Nanobody substitutions against a putative HNH endonuclease

A helix-borne phenylalanine stands out on this target, a putative HNH endonuclease from an unclassified Caudoviricetes virus. Several side chains of the starting nanobody gather around its ring. Every structure here is computed, not measured, so read each effect on binding as a prediction.

Target sequence: MLTQEYLKSILDYDPLTGVFTWKYREGGSKSWNTRRAGKVAGSKFKNGYVYISLGGKTLLAHRLAYLYMTDKLPSEVDHKNHIRNDNRWCNLRASNGYINSRNQKLRNTNTSGHNGVYWNKAREKWHVRIGYKGKNLHGGYFKEKEDAIKARKELNSKLGYFESHGQ

Starting nanobody: EVQLQASGGGLVQAGGSLRLSCAASRSLGDDYIWGWYRQAPGKQRELVASIYGGDVTNYPDSVKGRFAISRDNAENTVYLQMNSLKPEDTAVYYCNTWNVGAGGFWGQGTQVTVSS

Predicted structure:
Amino acid sequence: MLTQEYLKSILDYDPLTGVFTWKYREGGSKSWNTRRAGKVAGSKFKNGYVYISLGGKTLLAHRLAYLYMTDKLPSEVDHKNHIRNDNRWCNLRASNGYINSRNQKLRNTNTSGHNGVYWNKAREKWHVRIGYKGKNLHGGYFKEKEDAIKARKELNSKLGYFESHGQ
Amino acid sequence: EVQLQASGGGLVQAGGSLRLSCAASRSLGDDYIWGWYRQAPGKQRELVASIYGGDVTNYPDSVKGRFAISRDNAENTVYLQMNSLKPEDTAVYYCNTWNVGAGGFWGQGTQVTVSS
């Protein structure tokens, strides 16, 4: 199936930039090699993730990066800074399925993959909720999921400022 | 755009009390954090109270137990109740609101002077 050996035979991954590039394919089409060999692999989709097409399948680049680096593919790989197209190795982490079971892998209707960011059907927006001092507080509505994820991080930083009593 | 009007400052004797008000030009959601700040001449502006979600508050140690912030959503107003005032509390007091989407908005200052 999909292996580290196969990935390394067709792609170069740069862990410092998070970028995949296509390798030259021995025995491959001349036209393909002319167009693709040495070029950036993958495209950013509307949901913010980068995908790479392999063998007619469209696969998540950050999961391919984890397989490339470790020869293991955990059930989940996420972005530490919540930026979906930032596939640098330092920004990727594996999720433990056993740890997520008690806290829910996602909240009941959470389609974002991130705790505290939820799709609100009635408003057609992403809703930010943040736990703070024992309360579950409202952090705003955002049209784009990436904006909501960034907002939750920024709100965390602002609340830390208030706890420190100013600058 | 949010415009804030702070009021309620004045001259008071040490040990006395004042209540400051800050009214917003429109209704603000629960995603806004309100704050009271103060600045004495030659000093940096400092936070003295904040409120989020109607009841989650923060205070520095210098005013904790003496100052209380509260929010009245029906009046689009936050209050700062200041008790047991000291000469060191003399400053211009400013209110502020903030949320992630809109950023921060400041009101005009109101002078508080505490005489011995």

Numbering runs sequentially along each chain rather than by an antibody scheme. That phenylalanine is the target's F162. Substitutions are always in the nanobody, and each round is made on and compared with the running best, initially the starting design.

Q: Round 1 tries D31A + Y59G. D31 in CDR1 rests against the target's H138, G139 and G140, while Y59 in CDR2 has no steady contact. What happens?

A: Predicted binding is greatly reduced, and no reliable pose emerges. Both side chains shrink, which may cost contact at 31 and backbone support at 59. The pair is dropped.

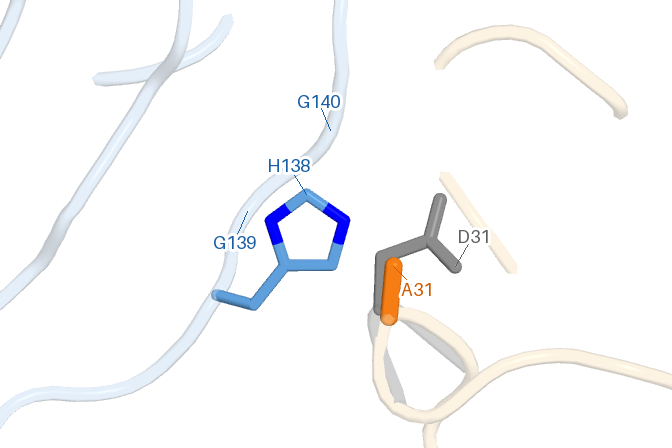
D31A beside target H138, G139 and G140, with the old side chain gray, the new one orange and target residues blue. Only one of the repeated predictions is pictured each time, with dashes for its possible hydrogen bonds; the discussion ignores those that don't recur across predictions.

Q: Round 2 tries D31N + I33L in CDR1. D31 meets target H138 through G140, and I33 touches target F162. How does the design fare?

A: The modelled interaction gets weaker, so neither is kept. Removing a charge and moving a methyl branch look like mild changes, but without a trustworthy pose the cause stays open.

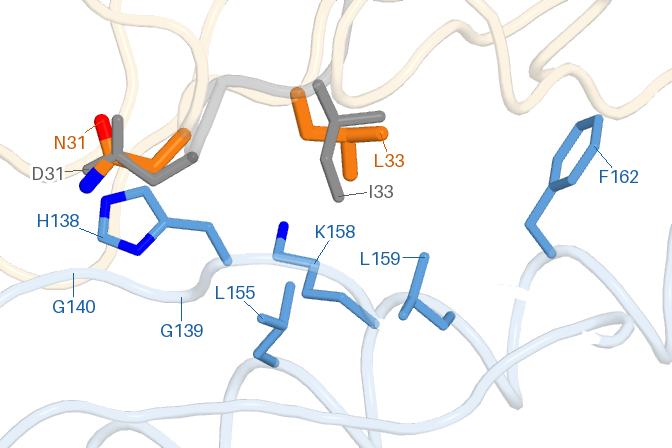
D31N + I33L, with target H138, G139, G140 and F162.

Q: Round 3 tries D31F + S50T. D31 lies along target H138 through G140, and S50 in CDR2 sits against target F162. What follows?

A: The pair is predicted to weaken binding and is set aside. Its placement is uncertain. Both residues grow, so crowding is possible at either site.

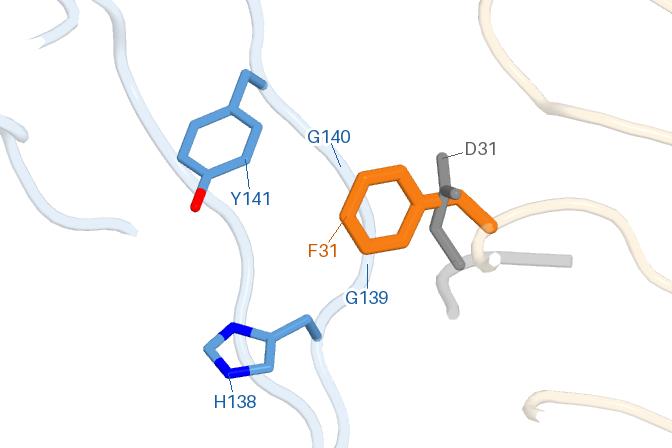
D31F near target H138 through Y141.

Q: Round 4 tries S50Q + Y59T. S50 touches target F162, and Y59 has no steady partner. What is the effect?

A: Predicted binding is sharply reduced, with no dependable pose, and the starting design stays. Glutamine may be too long for the space beside F162, though losing the nanobody's Y59 ring could also matter.

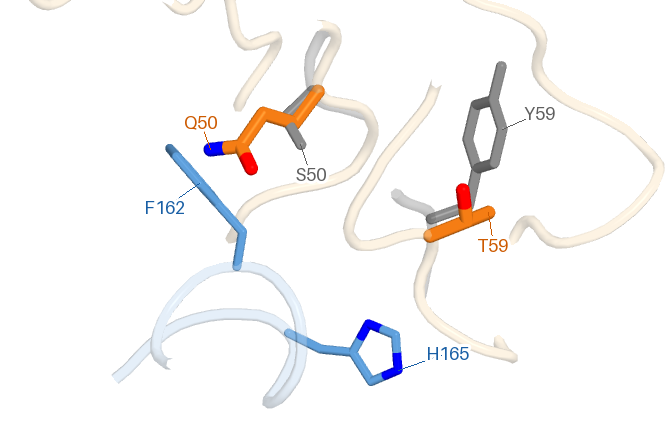
S50Q + Y59T, with target F162 and H165.

Q: Round 5 tries G101R + G104D in CDR3. Neither glycine has a steady contact with the target. What changes?

A: Predicted binding is improved, and this becomes the running best. R101 hydrogen-bonds to the backbone of target Y141 and lies against F142, while D104 grazes K158. The nanobody's V100 loses target L155. Arginine's reach and hydrogen-bond donors plausibly help, but the pair shares the credit.

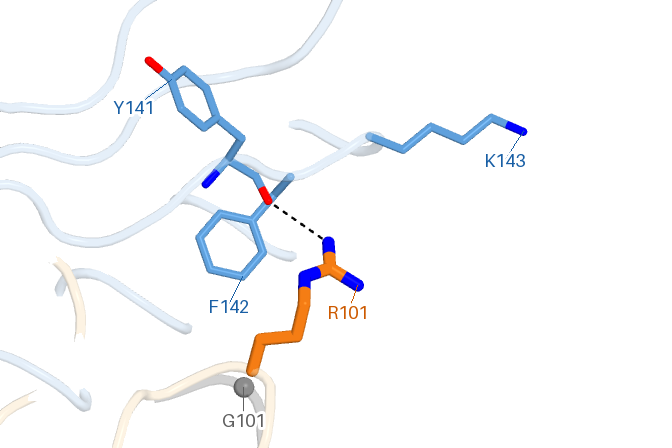
G101R beside target Y141, F142 and K143.

Q: Round 6 tries D30Y + A102F. D30 in CDR1 only brushes target H138, and A102 in CDR3 has no steady contact. What results?

A: Predicted binding is essentially unchanged, and the pair is not kept. Y30 still only brushes H138, and F102 finds no partner, although the nanobody's K64 gains a hydrogen bond to the backbone of target Q167. The rings probably bury too little surface to matter.

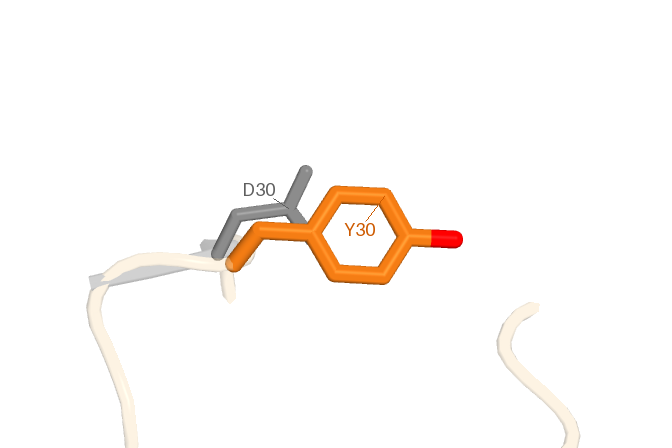
D30Y, with no target residue near enough to draw.

Q: Round 7 tries V56I + N58K + Y59F in CDR2. V56 touches target Y132, K133, K135 and L137. N58 hydrogen-bonds to Y132 and K133 and meets F162 and G166. Y59 now shares a backbone hydrogen bond with target Q167. What happens?

A: The modelled interaction gets much weaker, no credible pose remains, and all three are discarded. A lysine at 58 could repel target K133, though that substitution is not isolated.

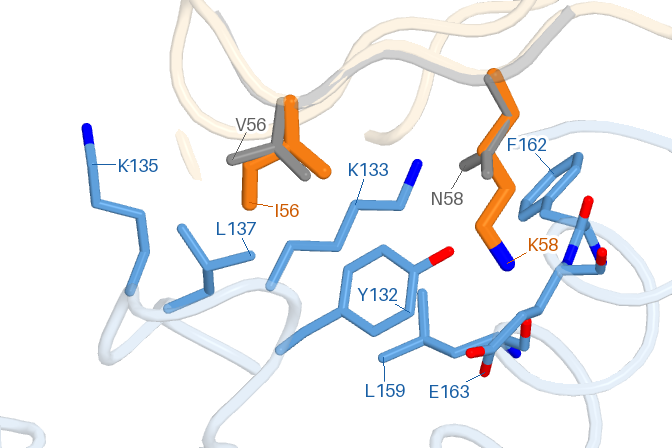
N58K and V56I, with target Y132, K133, K135, L137 and F162.

Q: Round 8 tries D31N + A102F. D31 rests along target H138 through G140, and A102 makes no steady contact. How does this fare?

A: The pair is predicted to weaken binding greatly and is dropped, its pose unresolved. Because A102F appears harmless in round 6, suspicion falls on D31N. The aspartate's charge may matter near the histidine.

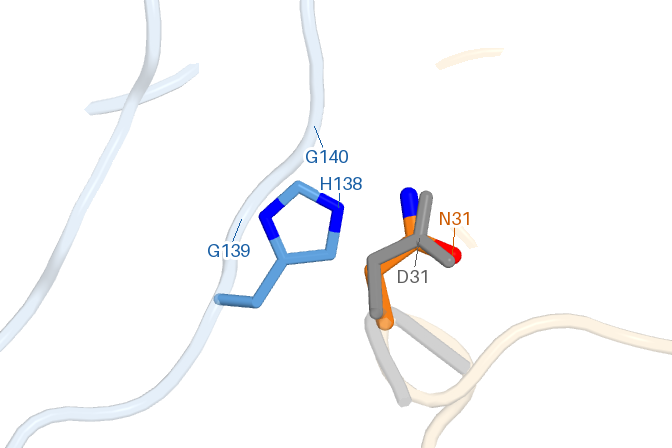
D31N beside target H138, G139 and G140.

Q: Round 9 tries Y52F + N99F + R101G. Y52 in CDR2 touches target I130, L137, L155 and L159 and hydrogen-bonds to the H138 backbone. N99 has no steady contact, and R101 engages target Y141 and F142. What follows?

A: Predicted binding is reduced, and the running best stands. F52 keeps the leucines but loses I130 and, lacking a hydroxyl, the hydrogen bond. F99 finds no partner. G101 trades the arginine's contacts for a backbone hydrogen bond to target E154. The loss at either 52 or 101 could explain the result.

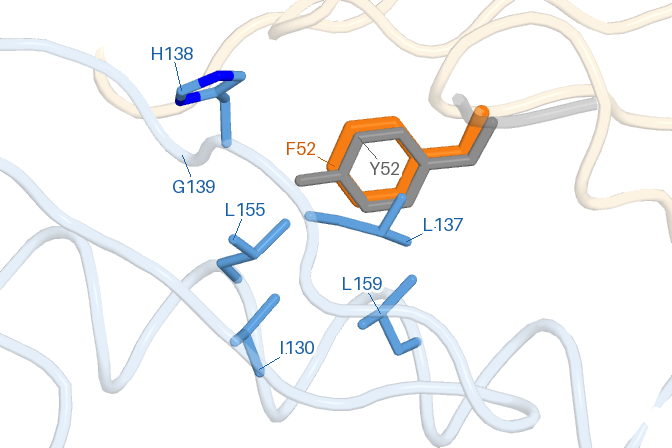
Y52F among target I130, L137, H138, L155 and L159.

Q: Round 10 tries D30Y + N58E. D30 grazes target H138, while N58 hydrogen-bonds to target Y132 and K133 and touches F162 and G166. What is the effect?

A: Predicted binding is heavily reduced, and neither is kept. Glutamate could in principle pair with K133, but no reliable pose shows it doing so. With D30Y tolerated in round 6, the longer, charged residue at 58 may fit this particular design poorly.

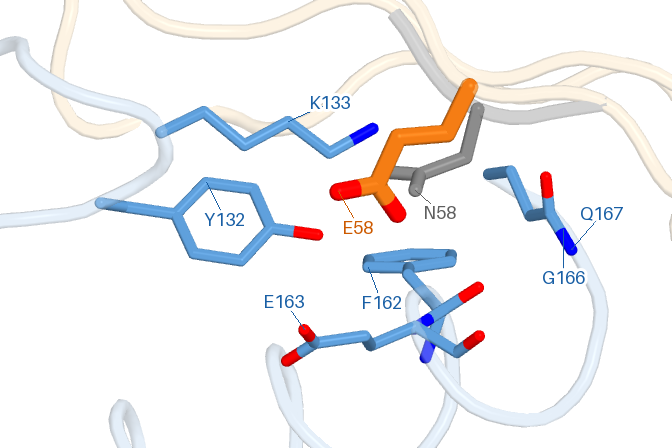
N58E near target Y132, K133, F162 and E163.

Q: Round 11 tries D31N + Y52L. D31 meets target H138 through G140. Y52 sits among target I130, L137, L155 and L159, hydrogen-bonded to the H138 backbone. What results?

A: The modelled interaction gets weaker, and the pair is dropped. N31 only skims H138 and G140. L52 touches Y132, L137 and F162, without the hydrogen bond. The nanobody's V56 loses target L137, and its V100 loses F142. Looser packing may be responsible, and the recurring D31N makes the leucine hard to judge.

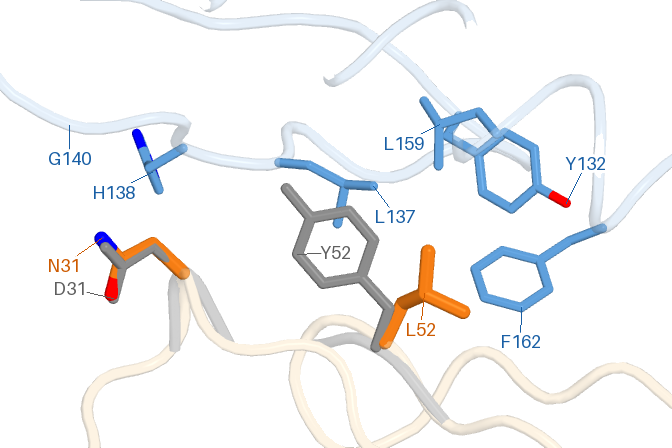
Y52L + D31N, with target Y132, L137, H138, G140 and F162.

Q: Round 12 tries I33L + Y52V. I33 touches target F162. Y52 contacts target I130, L137, L155 and L159 and bonds to the H138 backbone. What happens?

A: The pair is predicted to strengthen binding and becomes the running best. The pose shifts: L33 keeps F162, and V52 meets Y132, L137, L159 and F162. Framework residues Y37, Q44 and L47 gain target I83, R88 and G166, respectively, while D31 loses G139 and G140 and V56 loses L137. A compact hydrophobic residue at 52 may let the nanobody settle differently, though L33 could contribute.

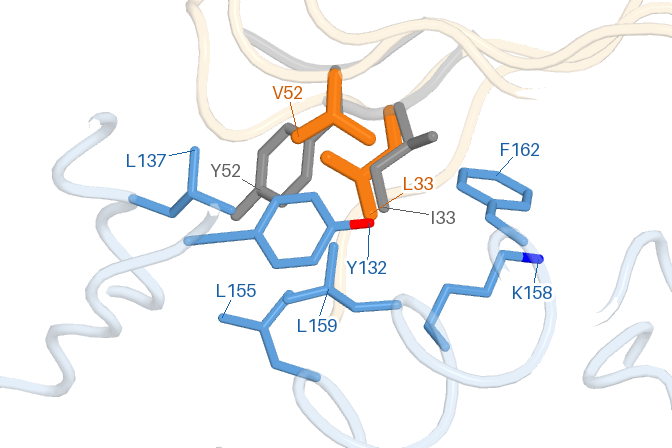
Y52V + I33L, with target Y132, L137, L159 and F162.

Q: Round 13 tries W98T + A102L in CDR3. W98 lies against target E154, L155 and K158, and A102 now grazes target K46, N47, G48 and R84. What changes?

A: Predicted binding is greatly reduced, with no convincing pose, so both are discarded. Threonine cannot cover the helix as tryptophan's broad ring does, which is the likelier cause, though L102 is not tested alone.

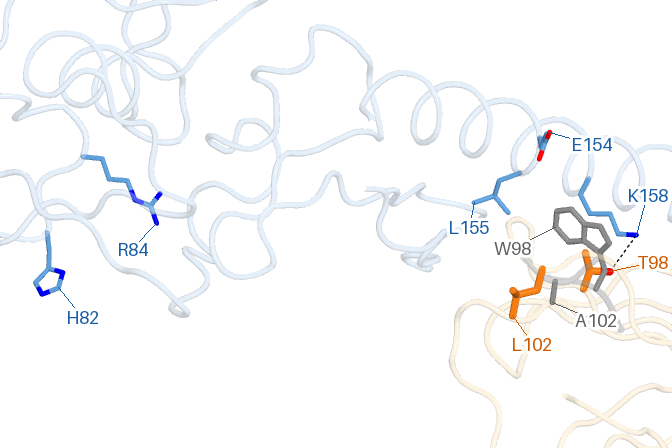
W98T + A102L, with target R84, E154, L155 and K158.

Q: Round 14 tries G53P + V56I in CDR2. G53 skims target K135, and V56 touches target K133 and K135. How does the design fare?

A: Predicted binding is about unchanged, and the running best stays. P53 reaches target L137, I56 adds Y132, and N58 regains a hydrogen bond to K133. Meanwhile the nanobody's Y37, Q44 and V52 lose target I83, R88 and L159, respectively. Gains and losses seem to cancel.

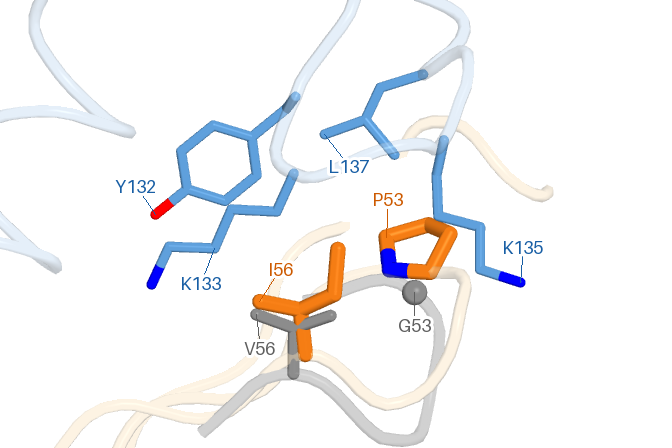
V56I + G53P, with target Y132, K133, K135 and L137.

Q: Round 15 tries S50N + N58P + G103L. S50 and N58 both touch target F162, and G103 in CDR3 brushes target N47 and R84. What follows?

A: The modelled interaction gets far weaker, the pose is undetermined, and nothing is kept. Asparagine may crowd F162, proline may distort the backbone, or leucine may restrict CDR3; these cannot be separated.

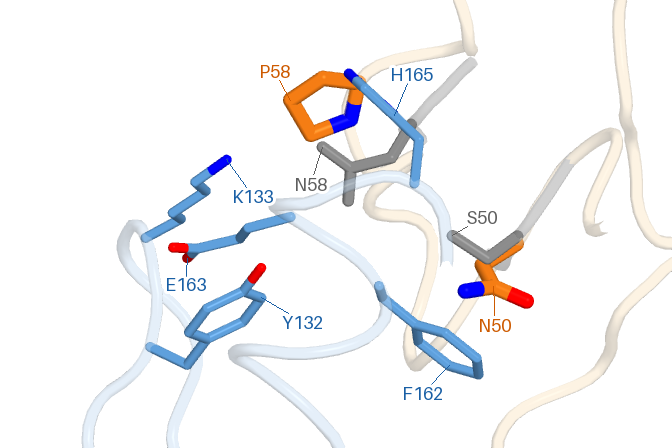
N58P and S50N, with target Y132, K133, F162 and E163.

Q: Round 16 tries G53P + N58E + A102F. G53 grazes target K135, N58 touches F162, and A102 skims target K46, N47, G48 and R84. What results?

A: Predicted binding is improved, giving a new running best. E58 forms a salt bridge with target K133, hydrogen-bonds to Y132 and touches F162 and E163. P53 meets L137, and F102 stays peripheral. The Y37, Q44 and V52 contacts lost in round 14 go again. Charge pairing is a plausible source of the gain, though it is not isolated. The contrast with round 10 suggests that E58 depends on the shifted pose or its companion substitutions.

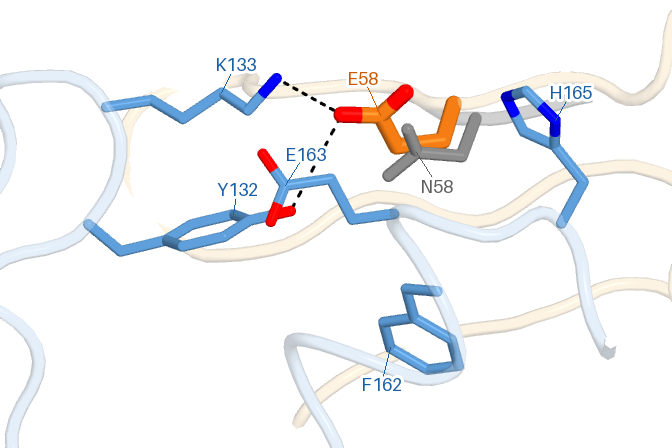
N58E among target Y132, K133, F162 and E163.

Q: Round 17 tries D31E + F102N. D31 touches target H138, and F102 brushes target K46, N47, G48 and R84. What is the effect?

A: The pair is predicted to weaken binding and is not kept. E31 only grazes H138, and N102 has no steady contact. Elsewhere, nanobody Y37 meets target Y161, R101 bonds to the Y141 backbone, and D104 forms a salt bridge with K158, yet these gains do not compensate. Charge alone may not suffice at 31, or the ring at 102 may matter here.

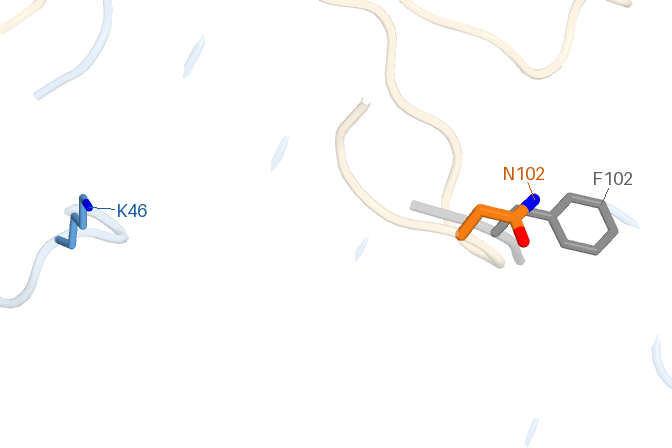
F102N near target K46.

Q: Round 18 tries D31N + V56I. D31 rests against target H138, and V56 against target Y132 and K133. What happens?

A: Predicted binding is strongly reduced, and the pair is dropped. The pose shifts. N31 keeps H138, I56 adds K135, and L33 and D104 engage target K158. E58 lies against target K133 but loses F162 and E163, and Y59 loses its backbone hydrogen bond to H165. Since V56I appears tolerated in round 14, D31N is again the likelier cause.

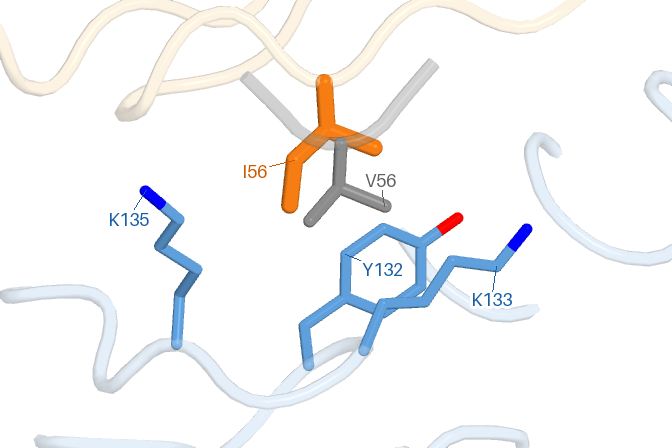
V56I beside target Y132, K133 and K135.

The overall best is the round 16 design, carrying I33L + Y52V + G53P + N58E + G101R + A102F + G104D. Its predicted binding is greatly improved over the start, and its modelled interface is moderately confident.

Final nanobody: EVQLQASGGGLVQAGGSLRLSCAASRSLGDDYLWGWYRQAPGKQRELVASIVPGDVTEYPDSVKGRFAISRDNAENTVYLQMNSLKPEDTAVYYCNTWNVRFGDFWGQGTQVTVSS

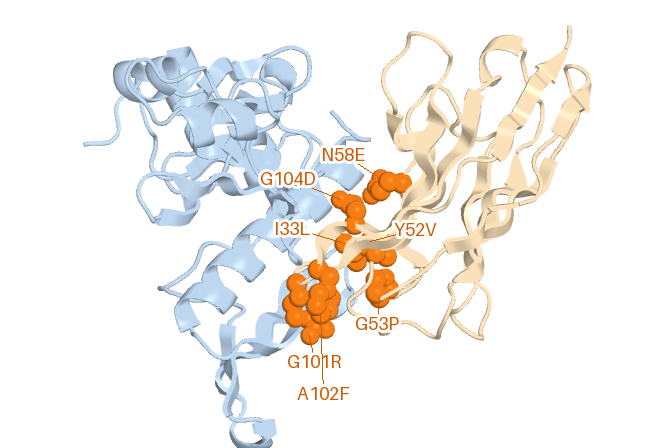
The final complex, with the target pale blue, the nanobody pale orange and side chains that differ from the start as orange spheres.

For this target, the predictions favor a close fit around F162, supplied by the nanobody's L33, L47, S50, V52 and E58. Compact nonpolar residues at 52 and 53 suit target L137, and V56 lies against Y132 and K133. In the final pose, an acid at 58 complements K133. The nanobody's Y59 and P60 meet target H165. In CDR3, the predictions favor a broad aromatic at 98 over target E154, L155 and K158, and a long arginine at 101 beside F142.

They also favor keeping aspartate at 31, next to target H138. Every round replacing it lowers predicted binding, as does every round enlarging S50, replacing Y59 or shrinking W98. Lysine or proline at 58 is similarly disfavored. Each of these comes with other substitutions, so they are best treated as patterns to avoid rather than isolated effects.